Interviewer: A tryptophan flanked by acidic neighbours stands out at this site on a bacterial cyclase family protein. The binder is an 81-residue minibinder.

The target is: MDWIDLTRPMDETLTVYAEPGYSDPPFRVEPWCDIAGQGYAVQRLALGTQCGTHIDAPAHMAEGGVTLEALPVSALVGRYVTLRPGQVPERGDATLLFVDGTVGPIARAGFDAALALGFPVWVMAGGLQVAGEEPLFLHRALARAGIYLVEDLDETAAAHLPDRGEIIALPLCLVGTSGAPCRVLARGDVLR

The starting design is: MLTAAEIPFSPAEKRRRKRRILRRMDKFIRQQIAFYGLDGGLMRELERLEKDADRMSEAEFRAEAARLMRKVYRAREEARQ

Here is the predicted structure of the unmutated complex.
Amino acid sequence: MDWIDLTRPMDETLTVYAEPGYSDPPFRVEPWCDIAGQGYAVQRLALGTQCGTHIDAPAHMAEGGVTLEALPVSALVGRYVTLRPGQVPERGDATLLFVDGTVGPIARAGFDAALALGFPVWVMAGGLQVAGEEPLFLHRALARAGIYLVEDLDETAAAHLPDRGEIIALPLCLVGTSGAPCRVLARGDVLR
Amino acid sequence: MLTAAEIPFSPAEKRRRKRRILRRMDKFIRQQIAFYGLDGGLMRELERLEKDADRMSEAEFRAEAARLMRKVYRAREEARQ
């Protein structure tokens, strides 16, 4: 089984979170120098920490929460099992929870059971809603629990994943931030 | 270490990816128009891109979509002055 890239390409087609009176920073690429003038090409990037496919640290939604650099890289690479509404997986040897948020909502009891599995990192396709709760309930609950969330995946690519396999989810190692863009790869087990 | 082999996307998958970009842009540009009082012509530009998307290469499509996004941000900056 080959690695599948779950990462959305980042260019200026990327939309960002916005609401009345607020917008996340747009993604921008500015020329800095080029080969003709300097002998090499460099661009300057401007982006928000939650831009594109990204990881949220607890600091994103919990006052005083830990920041991105506090998560050991070993928590970002490993075996995954999949959470679906109505189906809380057994953890087994997995260290990452993949969340199918393209369907839903999940019952509150199922969400609480998923939290109890103790995964430090959740990797979510789509946006899983918790039944009867406000739209950001999941995000706030994860942050308060000290759980990092990888989200805004390429949903077309993610639809091909089986229930178990391996994930690599590596952000830029930014110090003191509430998140960062993240490159996410997955390789499903060949046997269902 | 890792060998990343990319599975070629079928024509249908390529169309779905363009449609997802267009849907995200539709939602975003409508929000920006409403939030900042921008010109509704931006939505007409998106509609033209939607009509042309299937006959464009992926590179052409992304370039035109990026141009529209830059225009939206430019209009937003001007409206704030």

How should I read the candidates?

Designer: All structures and outcomes here are computed, not measured, and real binding may differ. Each candidate is compared with the template, the best design so far. That is initially the starting design, which the model cannot place reliably on the target. Residues are the binder's unless I assign them to the target.

Interviewer: What does A5R/R20Q/F28L/F35R do?

Designer: It ranks worse. It adds an arginine to the opening loop and strips two aromatic rings from helix 1, but neither version docks convincingly, so contacts cannot explain the drop.

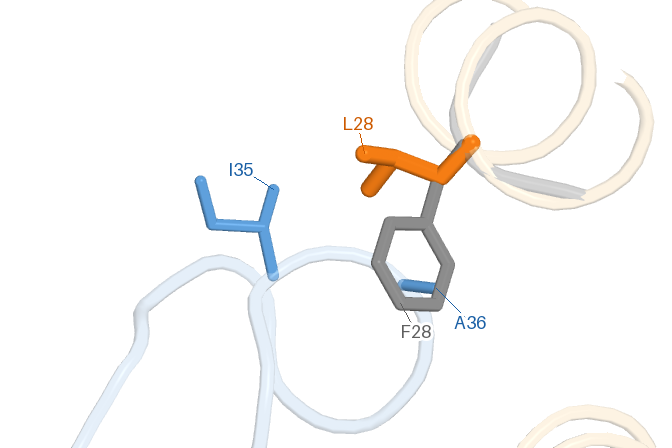
F28L near target I35 and A36, with the old side chain gray, the new one orange and target residues blue. The close-ups each come from a single predicted structure, whose polar contacts are dashed; the text counts only contacts that most of the models share.

Interviewer: And R20E/D54E/R76E?

Designer: It is predicted to be neutral, so the template stays. A defined pose does appear, with E76 on helix 3 hydrogen-bonding to target S23. Neither E20 nor E54, on helix 2, finds a lasting partner.

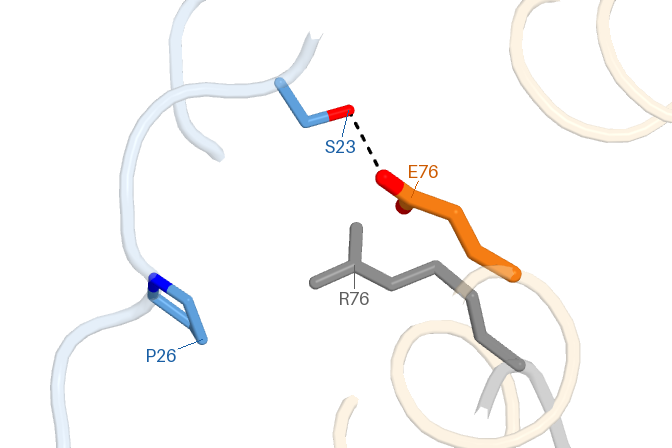
R76E beside target S23 and P26.

Interviewer: How about R20Y/F35Y/M69R/R70N?

Designer: That is a poorer predicted binder. Helix 1 gains tyrosines, while helix 3 trades a hydrophobic methionine for a charge and loses the neighbouring arginine. Its placement is too uncertain to blame any one swap.

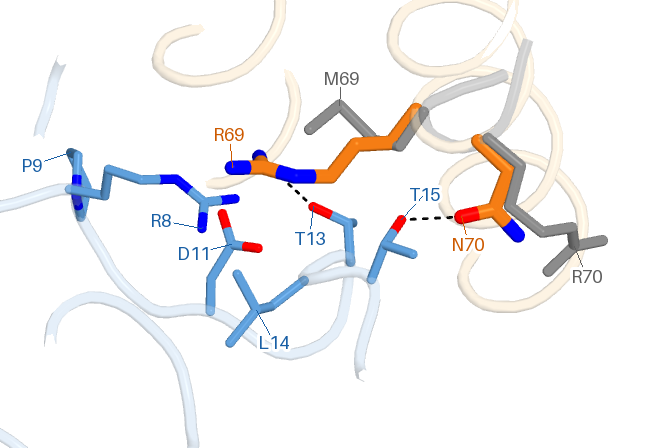
M69R/R70N with target R8, D11, T13 and T15.

Interviewer: What comes of A65G/Y73M?

Designer: It is less likely to bind, by the model. Glycine may loosen helix 3, which also loses an aromatic ring, though there are no dependable contacts to support an explanation.

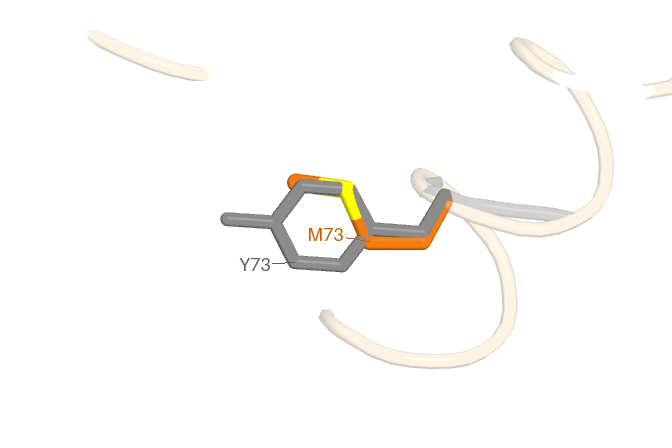
Y73M, with no target residue close enough to draw.

Interviewer: And R20D/E64D?

Designer: It ranks about the same and is not kept. The binder settles into a pose, but D20 only grazes target R8, and D64 on helix 3 holds no steady contact.

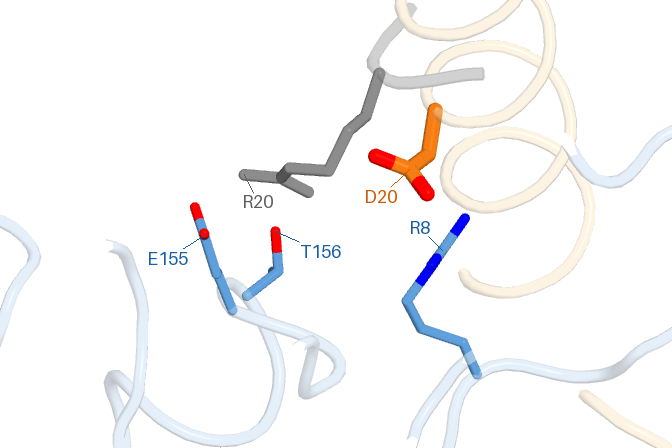
R20D near target R8, E155 and T156.

Interviewer: What about F35N/R62K?

Designer: The pair is predicted to be deleterious. A ring on helix 1 becomes a small amide, and helix 3 keeps its positive charge. Without a trustworthy pose before or after, the cause is unclear.

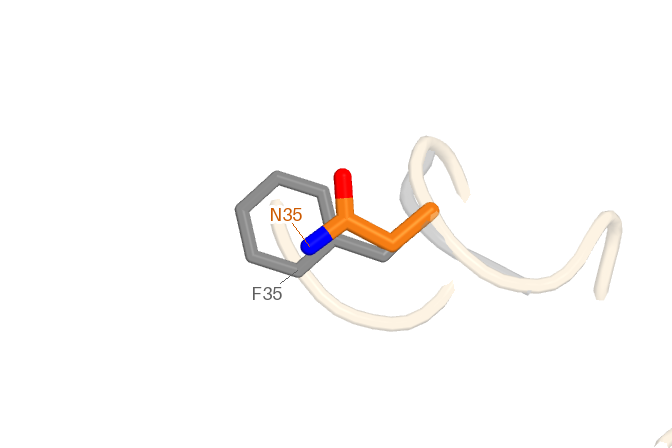
F35N, with no target residue within drawing range.

Interviewer: How does A5R/E13D/R17Q/M25Q fare?

Designer: It ranks better and becomes the template, now with a defined pose. In the opening loop, R5 forms a salt bridge with target D2, and its backbone hydrogen-bonds to that of the target's tryptophan, W3. Along helix 1, D13 hydrogen-bonds to target H160, Q17 to target D154, and Q25 to the backbone of target T13. D13 and Q17 also rest against target T156.

These polar groups plausibly fix the helix in register while the loop grips the start of the target's chain. No single swap earns the credit, and A5R also appears in an earlier candidate that ranks worse.

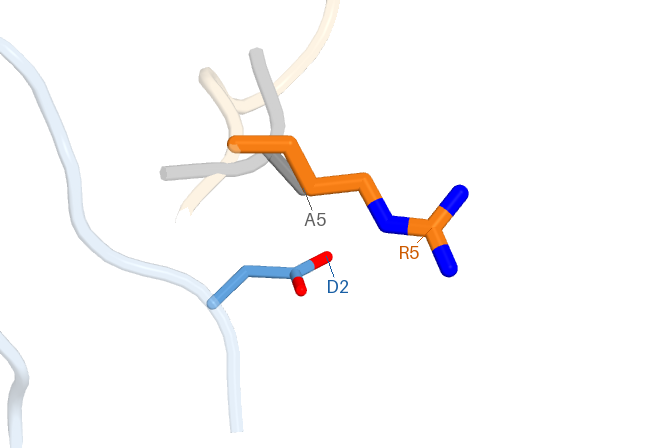
A5R beside target D2.

Interviewer: What happens with R62K/E77W?

Designer: The modelled interaction gets far weaker, and the pose becomes unreliable. In the template, R62 forms a salt bridge with target D11 and lies against target T13, while E77 has no stable partner. Lysine keeps the charge, so the bulky tryptophan may be responsible, but the contacts do not show how.

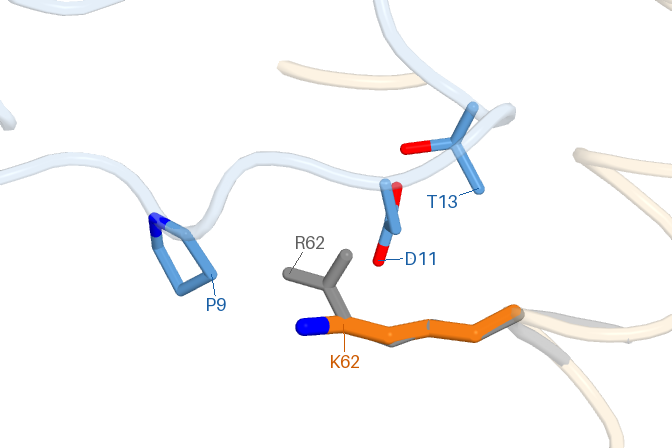
R62K with target P9, D11 and T13.

Interviewer: And Q32L/M69L?

Designer: It ranks far worse. Q32 only brushes target A18, but M69 sits against target T13 and T15, and the candidate has no settled placement. Branched leucine may fit those threonines less well than flexible methionine, although losing the amide at 32 could matter too.

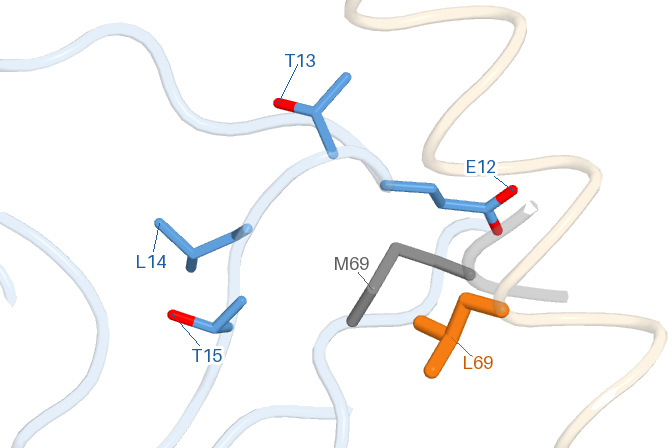
M69L with target E12, T13, L14 and T15.

Interviewer: What does E6D/R20Y give?

Designer: A much poorer predicted binder, with no clear docking. The template's R20 makes a salt bridge with target E155 and a hydrogen bond to target T156, and a rigid ring may fit that polar spot badly. E6 lies near the like-charged target D5, and aspartate keeps that charge.

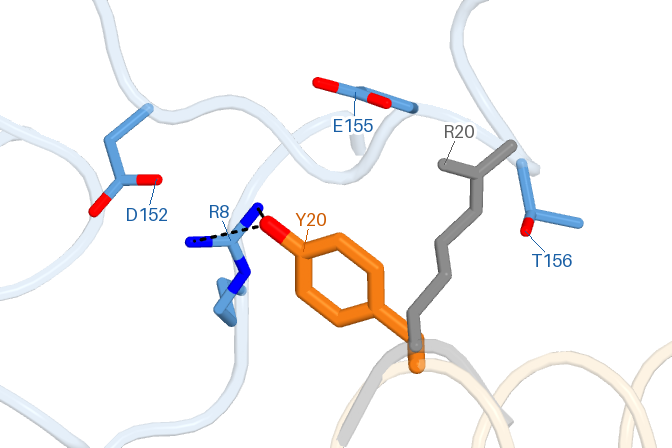
R20Y among target R8, D152, E155 and T156.

Interviewer: How about R5A/D13G/Q17R/Q25M?

Designer: By the model, it is far less likely to bind. This restores the starting sequence except for glycine at 13, removing the side chains that reach target D2, H160, D154 and T13. The defined pose goes too, which supports their importance as a group.

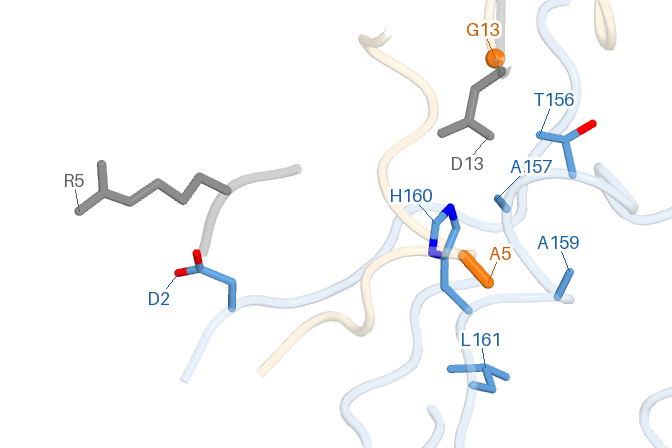
R5A/D13G with target D2, T156, A157 and H160.

Interviewer: And I7T/Q31M?

Designer: It is predicted to be strongly deleterious, leaving the placement uncertain. I7 in the loop makes a hydrophobic contact with target I4, which smaller, polar threonine would probably serve poorly. Q31 merely skims target A18, but its swap cannot be cleared.

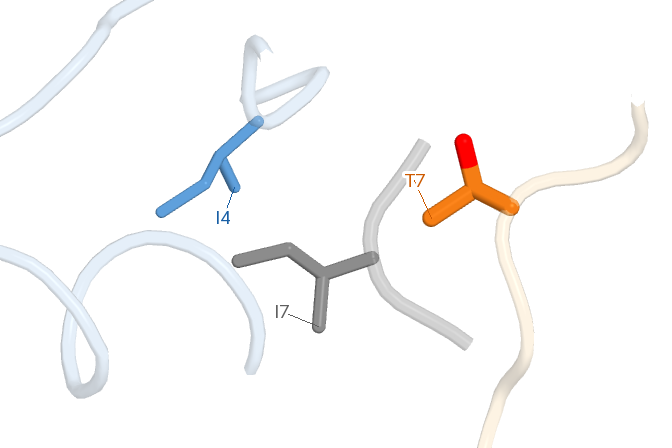
I7T beside target I4.

Interviewer: What comes of P8Q/R62K?

Designer: The ranking is essentially unchanged, and the template stays. Position 8 has no consistent contact either way. K62 keeps the salt bridge to target D11 and the contact with target T13, while Q32 and Y36 gain hydrogen bonds to target S23. Lysine therefore looks tolerated, which points toward E77W in the earlier pair.

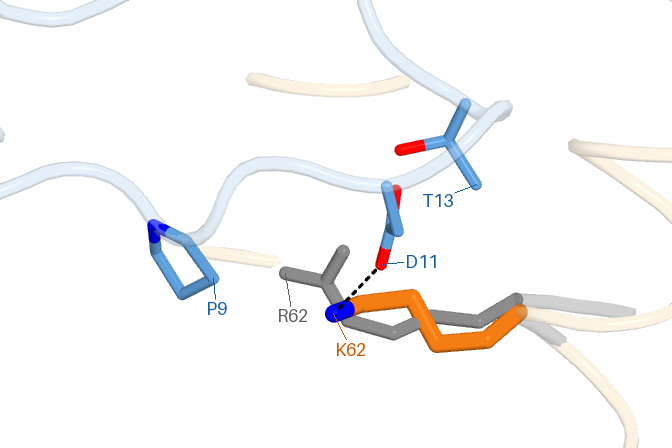
R62K near target P9, D11 and T13.

Interviewer: What about F9M/D13S/R62Y?

Designer: It ranks far worse and cannot be placed with confidence. The swaps remove the ring lying on target A157, shorten the side chain reaching target H160, and erase the charge paired with target D11. Any of these could contribute.

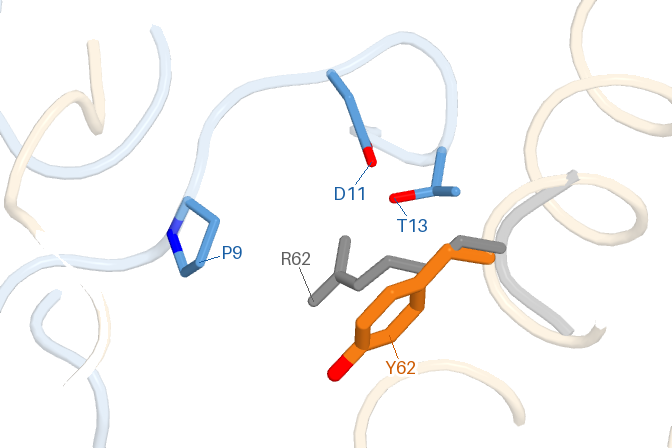
R62Y with target P9, D11 and T13.

Interviewer: And T3L/I21Y?

Designer: That is predicted to be neutral and is not carried forward. T3 lightly touches target D2 and W3, as I21 does target T13. Neither replacement holds a contact, and the binder docks differently, so a similar rank need not mean the same interface.

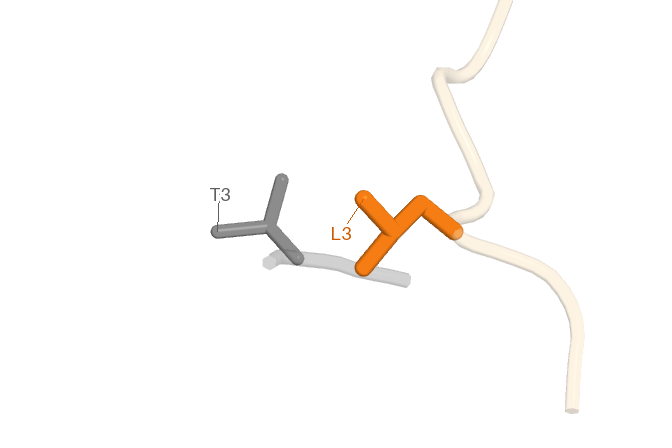
T3L, with no target residue near enough to show.

Interviewer: How does E6K/R16Q/F28G fare?

Designer: The modelled interaction gets much weaker, with no reliable pose. Lysine at 6 might be expected to relieve repulsion from target D5, and R16 hardly meets target T156. F28, however, covers target T15 and V16. Glycine removes that packing and can destabilise a helix, making it my main suspect.

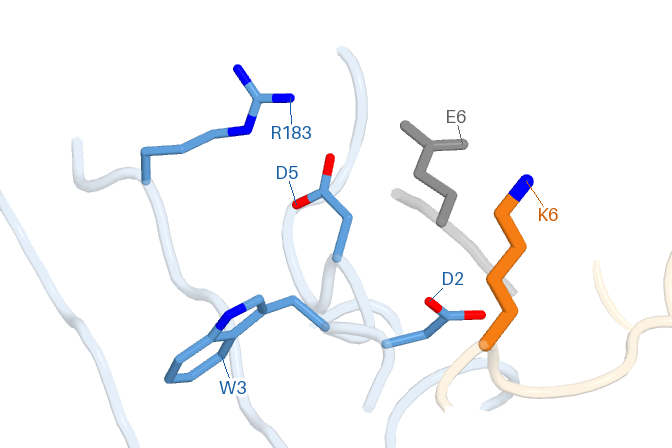
E6K near target D2, W3, D5 and R183.

Interviewer: What happens with P8Q/R16A/R20D?

Designer: It is a better predicted binder and becomes the template. Small, helix-friendly A16 nestles against target T156, which arginine only grazes, and Q17 gains packing on target D154. Q8 remains unengaged. D20 gives up arginine's bonds to target E155 and T156 for a faint touch on target R8. A closer helix fit may outweigh that loss. Both P8Q and R20D appear in neutral candidates, which suggests R16A matters without isolating it.

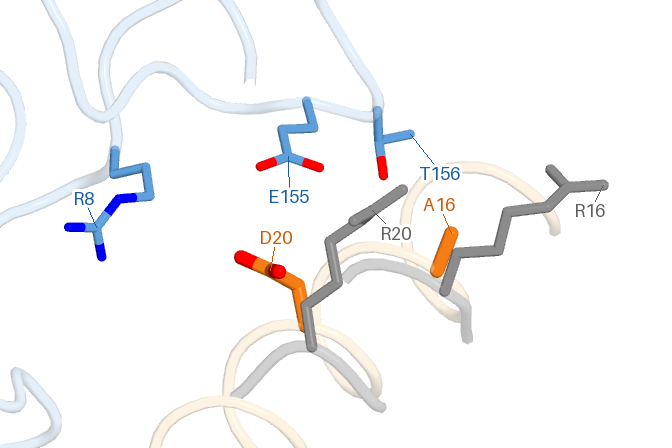
R20D/R16A with target R8, E155 and T156.

Interviewer: And F35N/R62K on this template?

Designer: It ranks better, and both swaps are kept. F35 lies across target A18, E19 and P20. N35 still touches that proline and adds hydrogen bonds to the backbone of target E19, G21 and Y22, so an amide seems well suited to this loop. K62 retains the salt bridge to target D11 but not the packing on target T13.

Elsewhere, R23 gains a salt bridge with target E155, Q31 settles onto target A18 and E19, and R76 loses its hydrogen bond to target S23. The same pair ranks worse on the starting design, so its benefit probably depends on a binder that is already positioned.

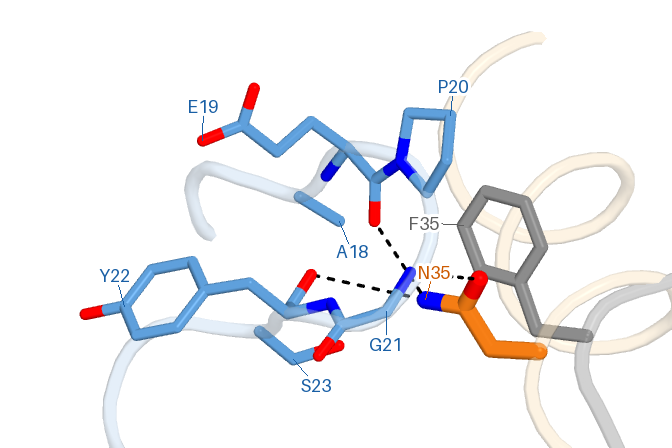
F35N beside target A18, E19, P20, G21, Y22 and S23.

Interviewer: Which design comes out best overall?

Designer: That one, carrying A5R/P8Q/E13D/R16A/R17Q/R20D/M25Q/F35N/R62K. It ranks far better than the start, and its predicted interface is confident.

Its sequence is: MLTAREIQFSPADKRAQKRDILRRQDKFIRQQIANYGLDGGLMRELERLEKDADRMSEAEFKAEAARLMRKVYRAREEARQ

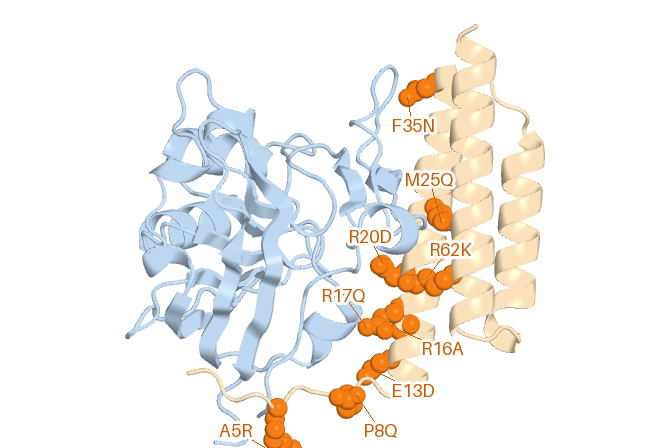
The final complex, with the target pale blue, the binder pale orange and side chains that differ from the start as orange spheres.

Interviewer: So what does this target want from a binder?

Designer: The predictions favor positive side chains facing its acids: R5 with target D2, R23 with target E155, R24 with target D152, K62 with target D11 and R70 with target E12. Along helix 1, they favor aspartate at 13, a small residue at 16, and amides at 17, 25 and 35, the latter two bonding to target backbone. Hydrophobic packing comes from I7 on target I4, F9 on target A157, and F28 and M69 around target T15. Position 20 is less settled, since its aspartate sits near the like-charged target E155.

They disfavor stripping those polar contacts, replacing the hydrophobic anchors, and putting tyrosine at 20 or 62 or tryptophan at 77. Each warning comes from combined swaps, so what the predictions most clearly favor is the whole pattern of paired charges, backbone-binding amides and intact hydrophobic packing.